# Designing a minibinder against a Bacteroidales START-like protein

The target is a START-like domain-containing protein from Bacteroidales. Its binding site combines a helical stretch, where acidic residues lie near aromatics and methionines, with neighboring strands and loops. The binder is a helical protein of 77 residues.

Target sequence: MRKVKISIERPLRSRSESIIWKLISTPSGLSRWIAEQVTQEGNSLVFTWGKPGQVYETRWARILDVEKNAAIRFLWEDEDDPEAYTEIAMVKLDVTDEIALCITDFSDPDDIESMTYMWNHDLDRLQNKMGI

Starting binder: MDIREPARKLFRLIEEAIERLGFDPADVDPEYAELFGLFKGGRGERFRYASEDFIHALFLILRELLRYRRRQRRKKR

This is the structural model for those sequences.
Amino acid sequence: MRKVKISIERPLRSRSESIIWKLISTPSGLSRWIAEQVTQEGNSLVFTWGKPGQVYETRWARILDVEKNAAIRFLWEDEDDPEAYTEIAMVKLDVTDEIALCITDFSDPDDIESMTYMWNHDLDRLQNKMGI
Amino acid sequence: MDIREPARKLFRLIEEAIERLGFDPADVDPEYAELFGLFKGGRGERFRYASEDFIHALFLILRELLRYRRRQRRKKR
């Protein structure tokens, strides 16, 4: 029942705030790395994973907060704990102007390794597809 | 990046999730049976040539197993 906060930091090679912000804050950007399809309906993001004839999942997330060039925070509709949000943030590293993505999420204790793997898998996809 | 190492870790995480779930979805769902059968029957050699698309398909299996676990935990015994 009690969720554990997990944090993942991934330094990126790109220094383009606008490109990175679009990748983490828009349906088209998120569909490049987190899910196969992302759409927005009102204040909700709708994520779809999978392909016809395979495992297939649709999951809804309510947008809680958006700070341009900084962070997007949302809450999965199927999450019972309103404080167990998901956040994707951009932070500038002080010395090099490099940007890091900082992921905050909440996981059941038994699932921490799997949740961390899943985020790192998505972050690897982001970096491979965008060369960042 | 060595595609074989991510495949081995992902396969282990999937096995652990199945153990926590209490049944193997491959035993009841033909889609899972095909995918898991390919990995379980293909010792190290099949992982040697795994594509990014194949690894992503296994990733989706892990996601579904975690979804099963979330739903089962929300149901009190």

All structures and binding outcomes here come from computation, not measurement. Mutations are always in the binder, and each design is compared with the current lead, initially the starting binder.

## Arg20Met and Ile55Thr

With methionine in place of Arg20 and threonine in place of Ile55, the design ranks far worse. Arg20, in helix 1, rests on target Asp110 and hydrogen-bonds to its backbone, which methionine's side chain cannot do. Ile55, in helix 3, only grazes target His121. The lost bond is a plausible cause, but the variant has no reliable pose to check.

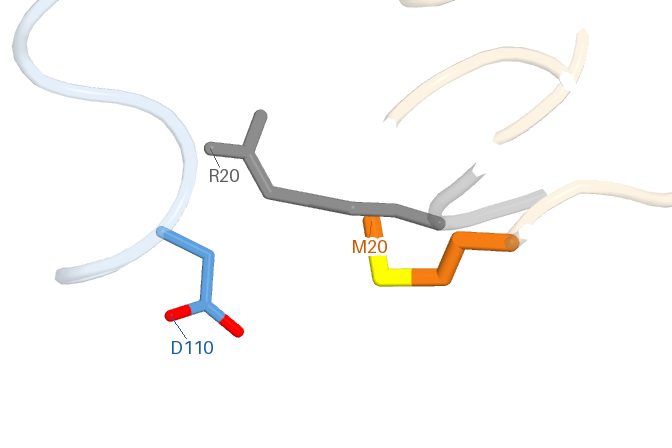
Arg20Met beside target Asp110, with the old side chain gray, the new one orange and target residues blue. Here and below, any dashes link polar atoms that lie close in one sampled model; a bond that most other predictions lack is treated as absent in the text.

## Arg63Ile and Lys76Leu

Isoleucine in place of Arg63 and leucine in place of Lys76 are predicted to weaken binding, and leave the pose uncertain. Arg63, midway along helix 3, lies against target Trp49 and Met118 and forms a salt bridge with Glu57. Isoleucine lacks both that reach and that charge. Lys76 has no steady contact to lose.

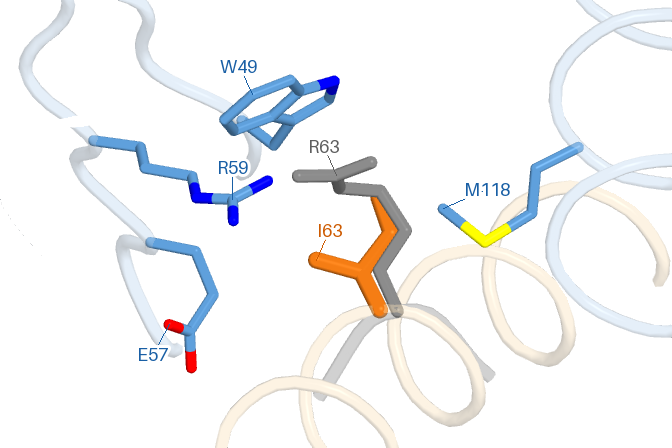
Arg63Ile with target Trp49, Glu57, Arg59 and Met118.

## Leu62Asp and Arg74Asn

This design, with aspartate in place of Leu62 and asparagine in place of Arg74, ranks much worse and yields no dependable pose. Leu62 sits against target Ser114, where burying a charge could be costly. Arg74 bonds to the backbone of target Asp78 and pairs with Asp80, a salt bridge that asparagine cannot keep.

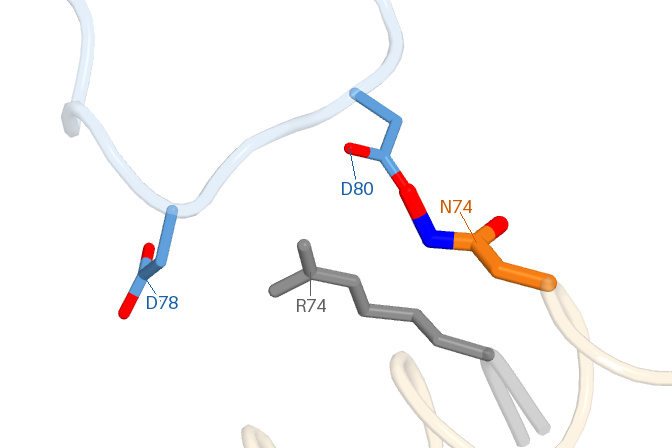
Arg74Asn with target Asp78 and Asp80.

## Ile55Tyr

Tyrosine in place of Ile55 ranks worse. Where isoleucine brushes target His121, tyrosine packs against it and hydrogen-bonds to Tyr117. These apparent gains leave the decline unexplained.

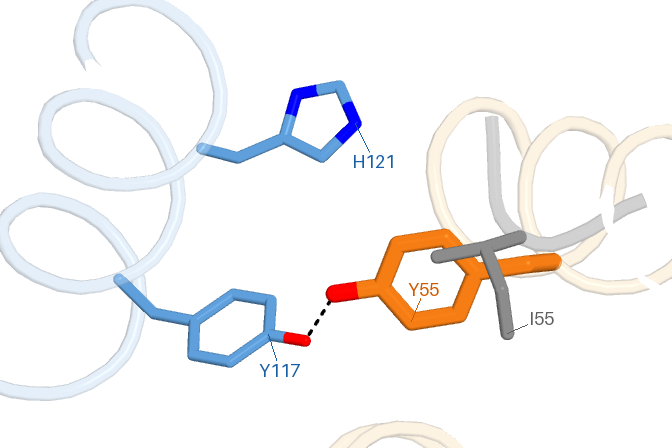
Ile55Tyr with target Tyr117 and His121.

## Lys9Gln, Leu60His and Arg70Phe

Glutamine in place of Lys9, histidine in place of Leu60 and phenylalanine in place of Arg70 are predicted to weaken binding greatly. The original residues contact target Tyr117, Trp49 and Asp78, respectively. Phenylalanine cannot maintain Arg70's salt bridge, but with no trustworthy pose and several changes, the cause stays open.

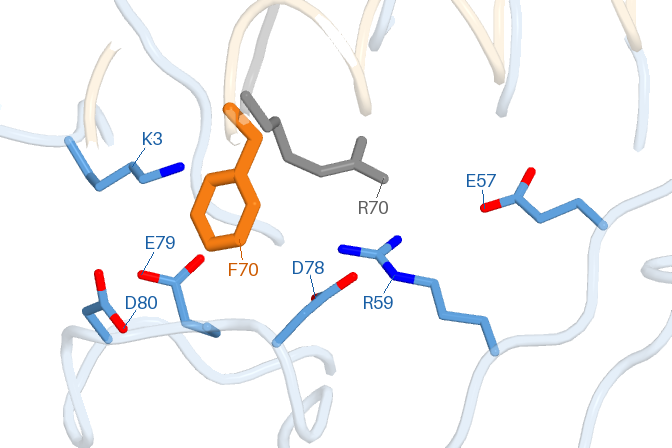
Arg70Phe, laid onto the earlier design's pose, near target Glu57, Arg59, Asp78 and Asp80.

## Arg63Trp and Lys76Leu

Pairing tryptophan in place of Arg63 with leucine in place of Lys76 ranks far worse, without a convincing pose. The earlier isoleucine design shares Leu76, so tryptophan appears the poorer replacement. Both forfeit the salt bridge to target Glu57, and the large ring may also crowd Trp49 and Met118.

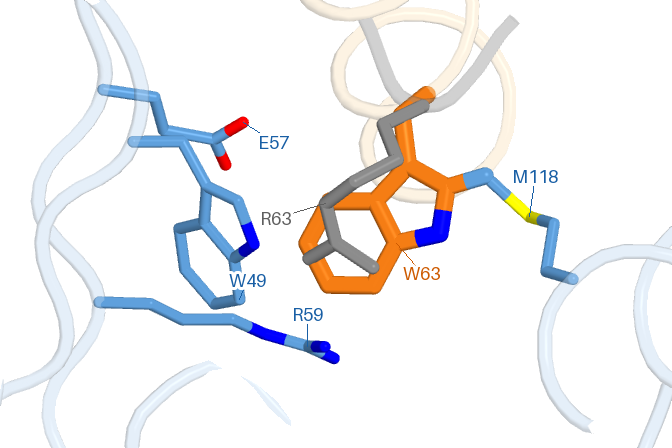
Arg63Trp with target Trp49, Glu57, Arg59 and Met118.

## Lys9Phe and Leu60Tyr

The design with phenylalanine in place of Lys9 and tyrosine in place of Leu60 ranks worse. The old side chains already meet target aromatics, Tyr117 and Trp49. Rigid rings may fit less easily there, though the pose is too uncertain to tell.

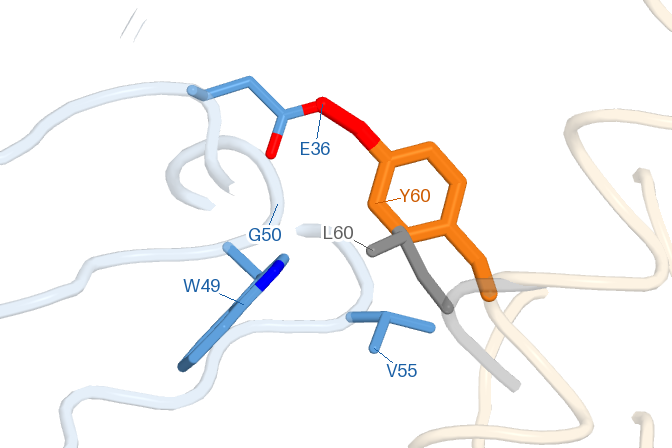
Leu60Tyr with target Glu36, Trp49, Gly50 and Val55.

## Met1Gln, Lys9Thr and Leu60Thr

Glutamine in place of Met1, threonine in place of Lys9 and threonine in place of Leu60 rank better, and all pass into the new lead. Position 1 stays out of steady contact, Thr9 keeps touching target Tyr117, and position 60 moves from target Trp49 to Val55. Binder Phe59 also gains contact with Tyr117. Compact side chains may let the helices settle more comfortably, but no mutation can be credited alone.

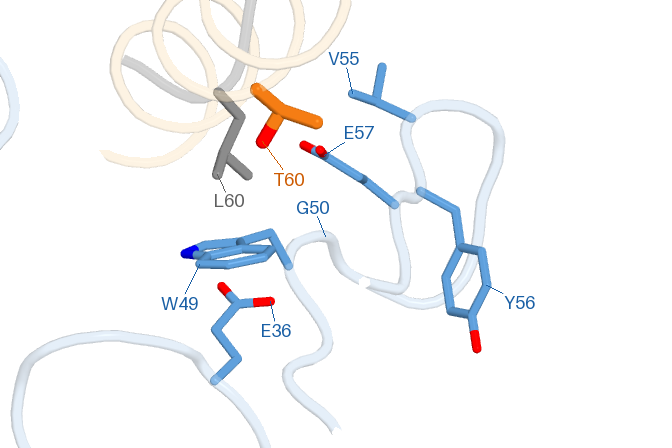
Leu60Thr near target Glu36, Trp49, Val55 and Glu57.

## Pro6Met

Methionine in place of Pro6 is predicted to strengthen binding, and is carried forward. Proline skims target Tyr117, while methionine lightly touches His121 as well. Such faint contacts explain little. Removing proline, which lacks a backbone hydrogen-bond donor, may instead steady helix 1.

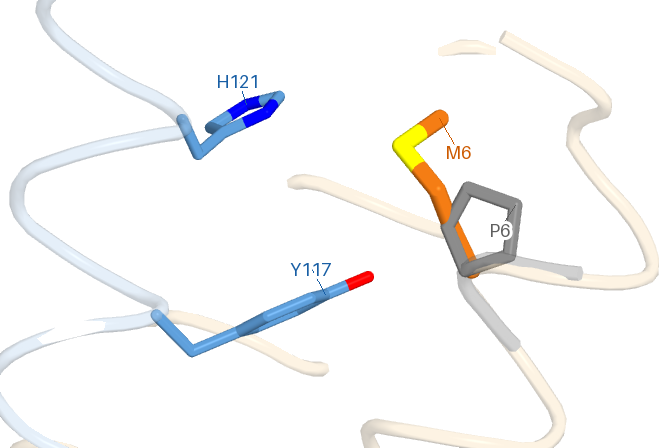
Pro6Met with target Tyr117 and His121.

## Leu10Phe, Leu13Phe and Arg63Trp

Phenylalanine in place of both Leu10 and Leu13, plus tryptophan in place of Arg63, ranks much worse. Both leucines lie against target Tyr117, Leu13 also meets Glu113, and Arg63 now rests on Trp49 and Glu57. No reliable pose emerges. Crowding is plausible, but Trp63 has fared badly before, so the phenylalanines cannot be judged separately.

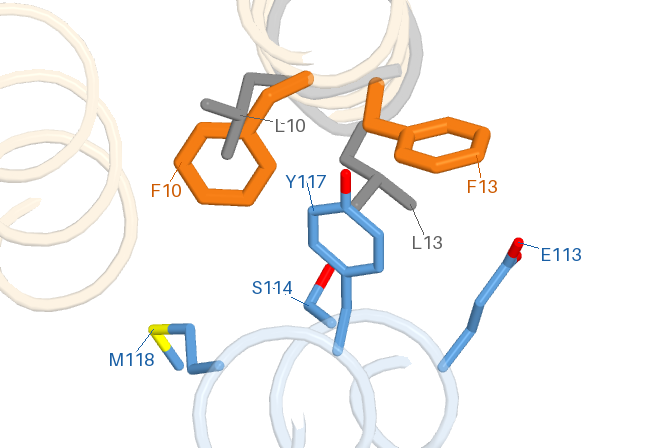
Leu13Phe and Leu10Phe, laid onto the earlier design's pose, with target Glu113, Ser114, Tyr117 and Met118.

## Phe39Gln

With glutamine in place of Phe39, binding is predicted to weaken. Neither side chain at this helix 2 position steadily touches the target, yet binder Arg70 loses its salt bridge to target Asp78. Phenylalanine may support the binder's own fold.

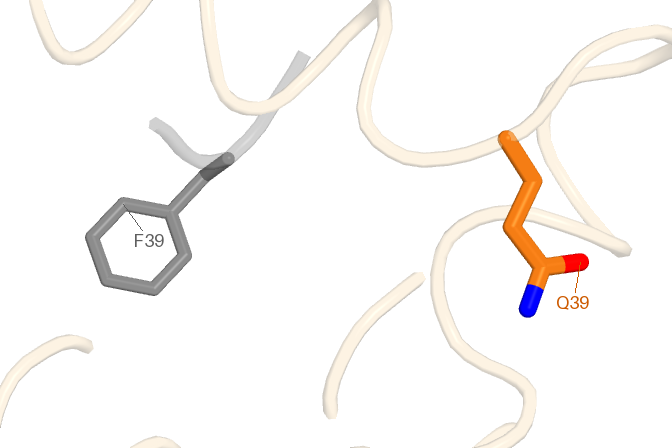
Phe39Gln, with the old binder laid onto the new pose and no target residue close enough to draw.

## Leu62Phe and Arg67Asp

Phenylalanine in place of Leu62 and aspartate in place of Arg67 rank far below the current lead, with the pose unresolved. Leu62 fits against target Ser114 and Met118, where a ring may be too bulky. Arg67 forms salt bridges with target Glu57 and Asp78, so reversing its charge probably turns attraction into repulsion.

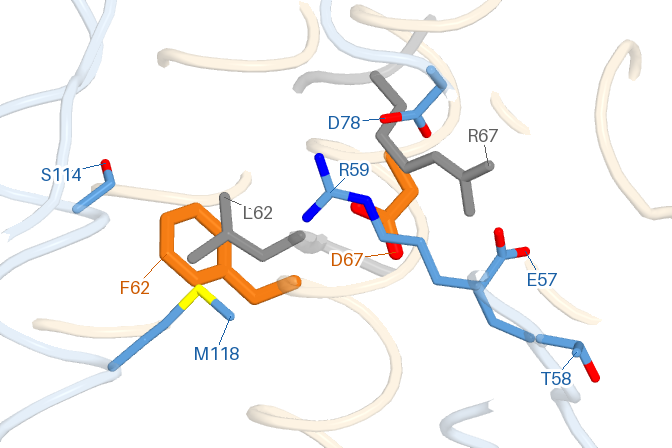
Arg67Asp and Leu62Phe near target Glu57, Arg59, Asp78, Ser114 and Met118.

## Phe59Trp

Tryptophan in place of Phe59 ranks worse. Both rings pack against target Tyr117, Met118 and His121, so the contacts offer no clear reason. Phenylalanine may already fill the available space.

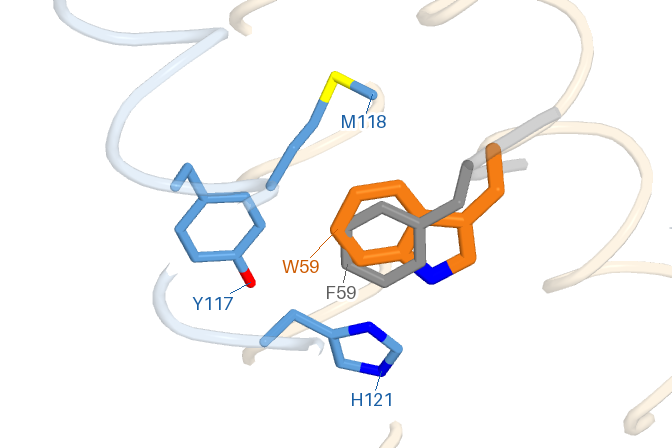
Phe59Trp with target Tyr117, Met118 and His121.

## Arg20Asn, Leu66Phe and Arg69Lys

Weaker binding is predicted for asparagine in place of Arg20, phenylalanine in place of Leu66 and lysine in place of Arg69. Phe66 extends leucine's contact with target Asp111 to Ser114 and Met118. Lys69 keeps a salt bridge to Asp111 and trades Asp110 for Asp108. The short Asn20 loses the backbone bond to Asp110, which may outweigh the added packing.

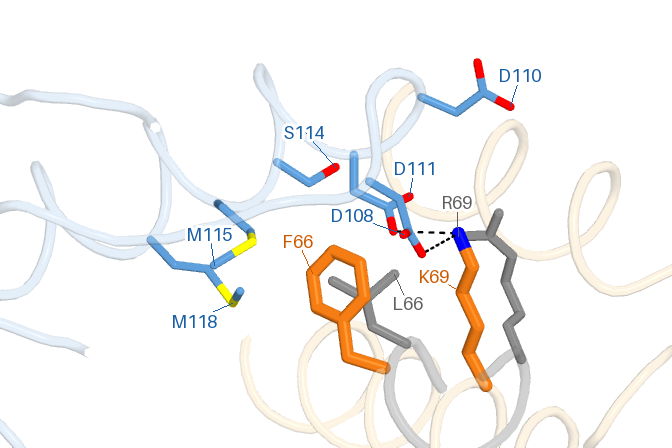
Leu66Phe and Arg69Lys near target Asp108, Asp110, Asp111, Ser114 and Met118.

## Ala17His and Tyr68Leu

Histidine in place of Ala17 and leucine in place of Tyr68 rank better, and both join the current lead. Alanine makes no steady contact, whereas His17 reaches from helix 1 to target Asp111 and Ser114, hydrogen-bonding to the serine. The pose shifts, and binder Arg70 takes over from Arg67 in the salt bridge to target Glu57. Histidine's polar ring is a likely contributor, although Leu68, itself without steady contact, could help indirectly.

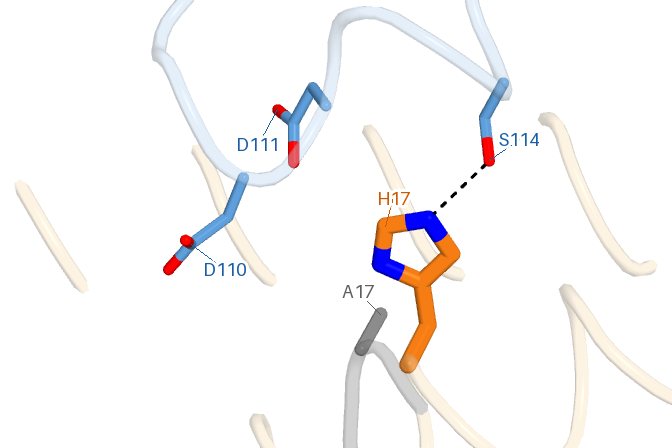
Ala17His with target Asp110, Asp111 and Ser114.

## Leu62Ala

Alanine in place of Leu62 is predicted to weaken binding sharply, leaving no credible pose. A methyl group probably cannot cover target Ser114 and Met118 as leucine does. Together with the aspartate and phenylalanine designs, this suggests a need for a medium-sized hydrophobic side chain.

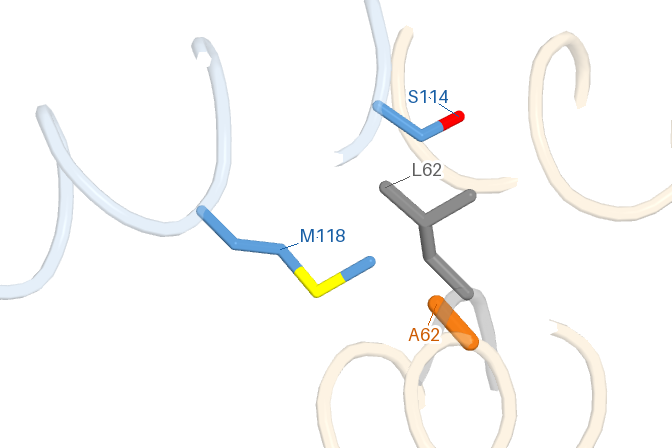
Leu62Ala with target Ser114 and Met118.

## Gln72Ala and Arg73Lys

With alanine in place of Gln72 and lysine in place of Arg73, the design ranks worse. Position 72 has no steady contact either way. Arg73 bridges to target Asp108 and Asp111, while lysine keeps only Asp108, perhaps because its tip spans less than arginine's. Binder His56 also loses its hydrogen bond to target Glu36.

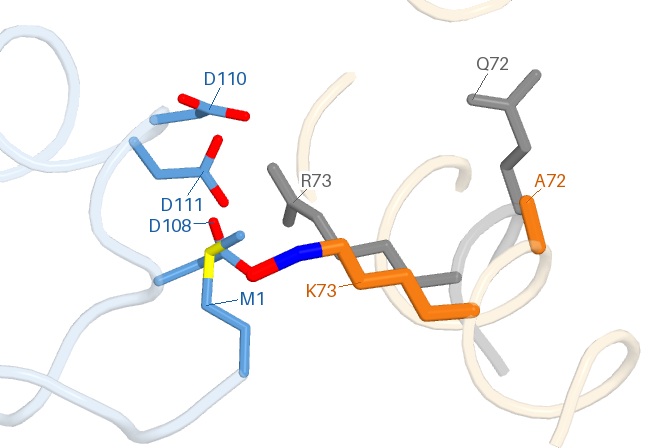
Arg73Lys and Gln72Ala near target Asp108, Asp110 and Asp111.

## What this target wants from a binder

The best design carries Gln1, Met6, Thr9, His17, Thr60 and Leu68. It ranks far better than the start, and its predicted interface is confident.

Final binder: QDIREMARTLFRLIEEHIERLGFDPADVDPEYAELFGLFKGGRGERFRYASEDFIHALFTILRELLRLRRRQRRKKR

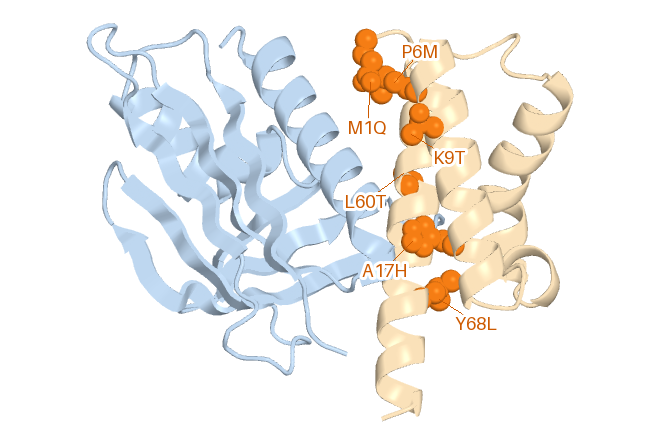
The final complex, with the target pale blue, the binder pale orange and side chains that differ from the start as orange spheres.

The predictions favor a closely fitted hydrophobic center on helices 1 and 3. Binder Leu10, Leu13, Phe59, Leu62 and Leu66 cover the target surface around Ser114, Tyr117 and Met118. Single mutations support leucine over alanine at 62 and phenylalanine over tryptophan at 59. Combined mutations suggest compact residues at 9 and 60, and histidine at 17 to bond with target Ser114.

Around that center, the models favor arginines. Binder Arg20 holds the backbone of target Asp110, Arg63 lies along Trp49 and Met118, and Arg69, Arg70 and Arg73 pair with the target's acidic residues.

The predictions argue against removing or reversing those charges, reversing Arg67, adding larger rings to already packed positions, restoring Pro6, or making Phe39 polar. Extra contacts alone, as Tyr55 shows, do not ensure a better ranking.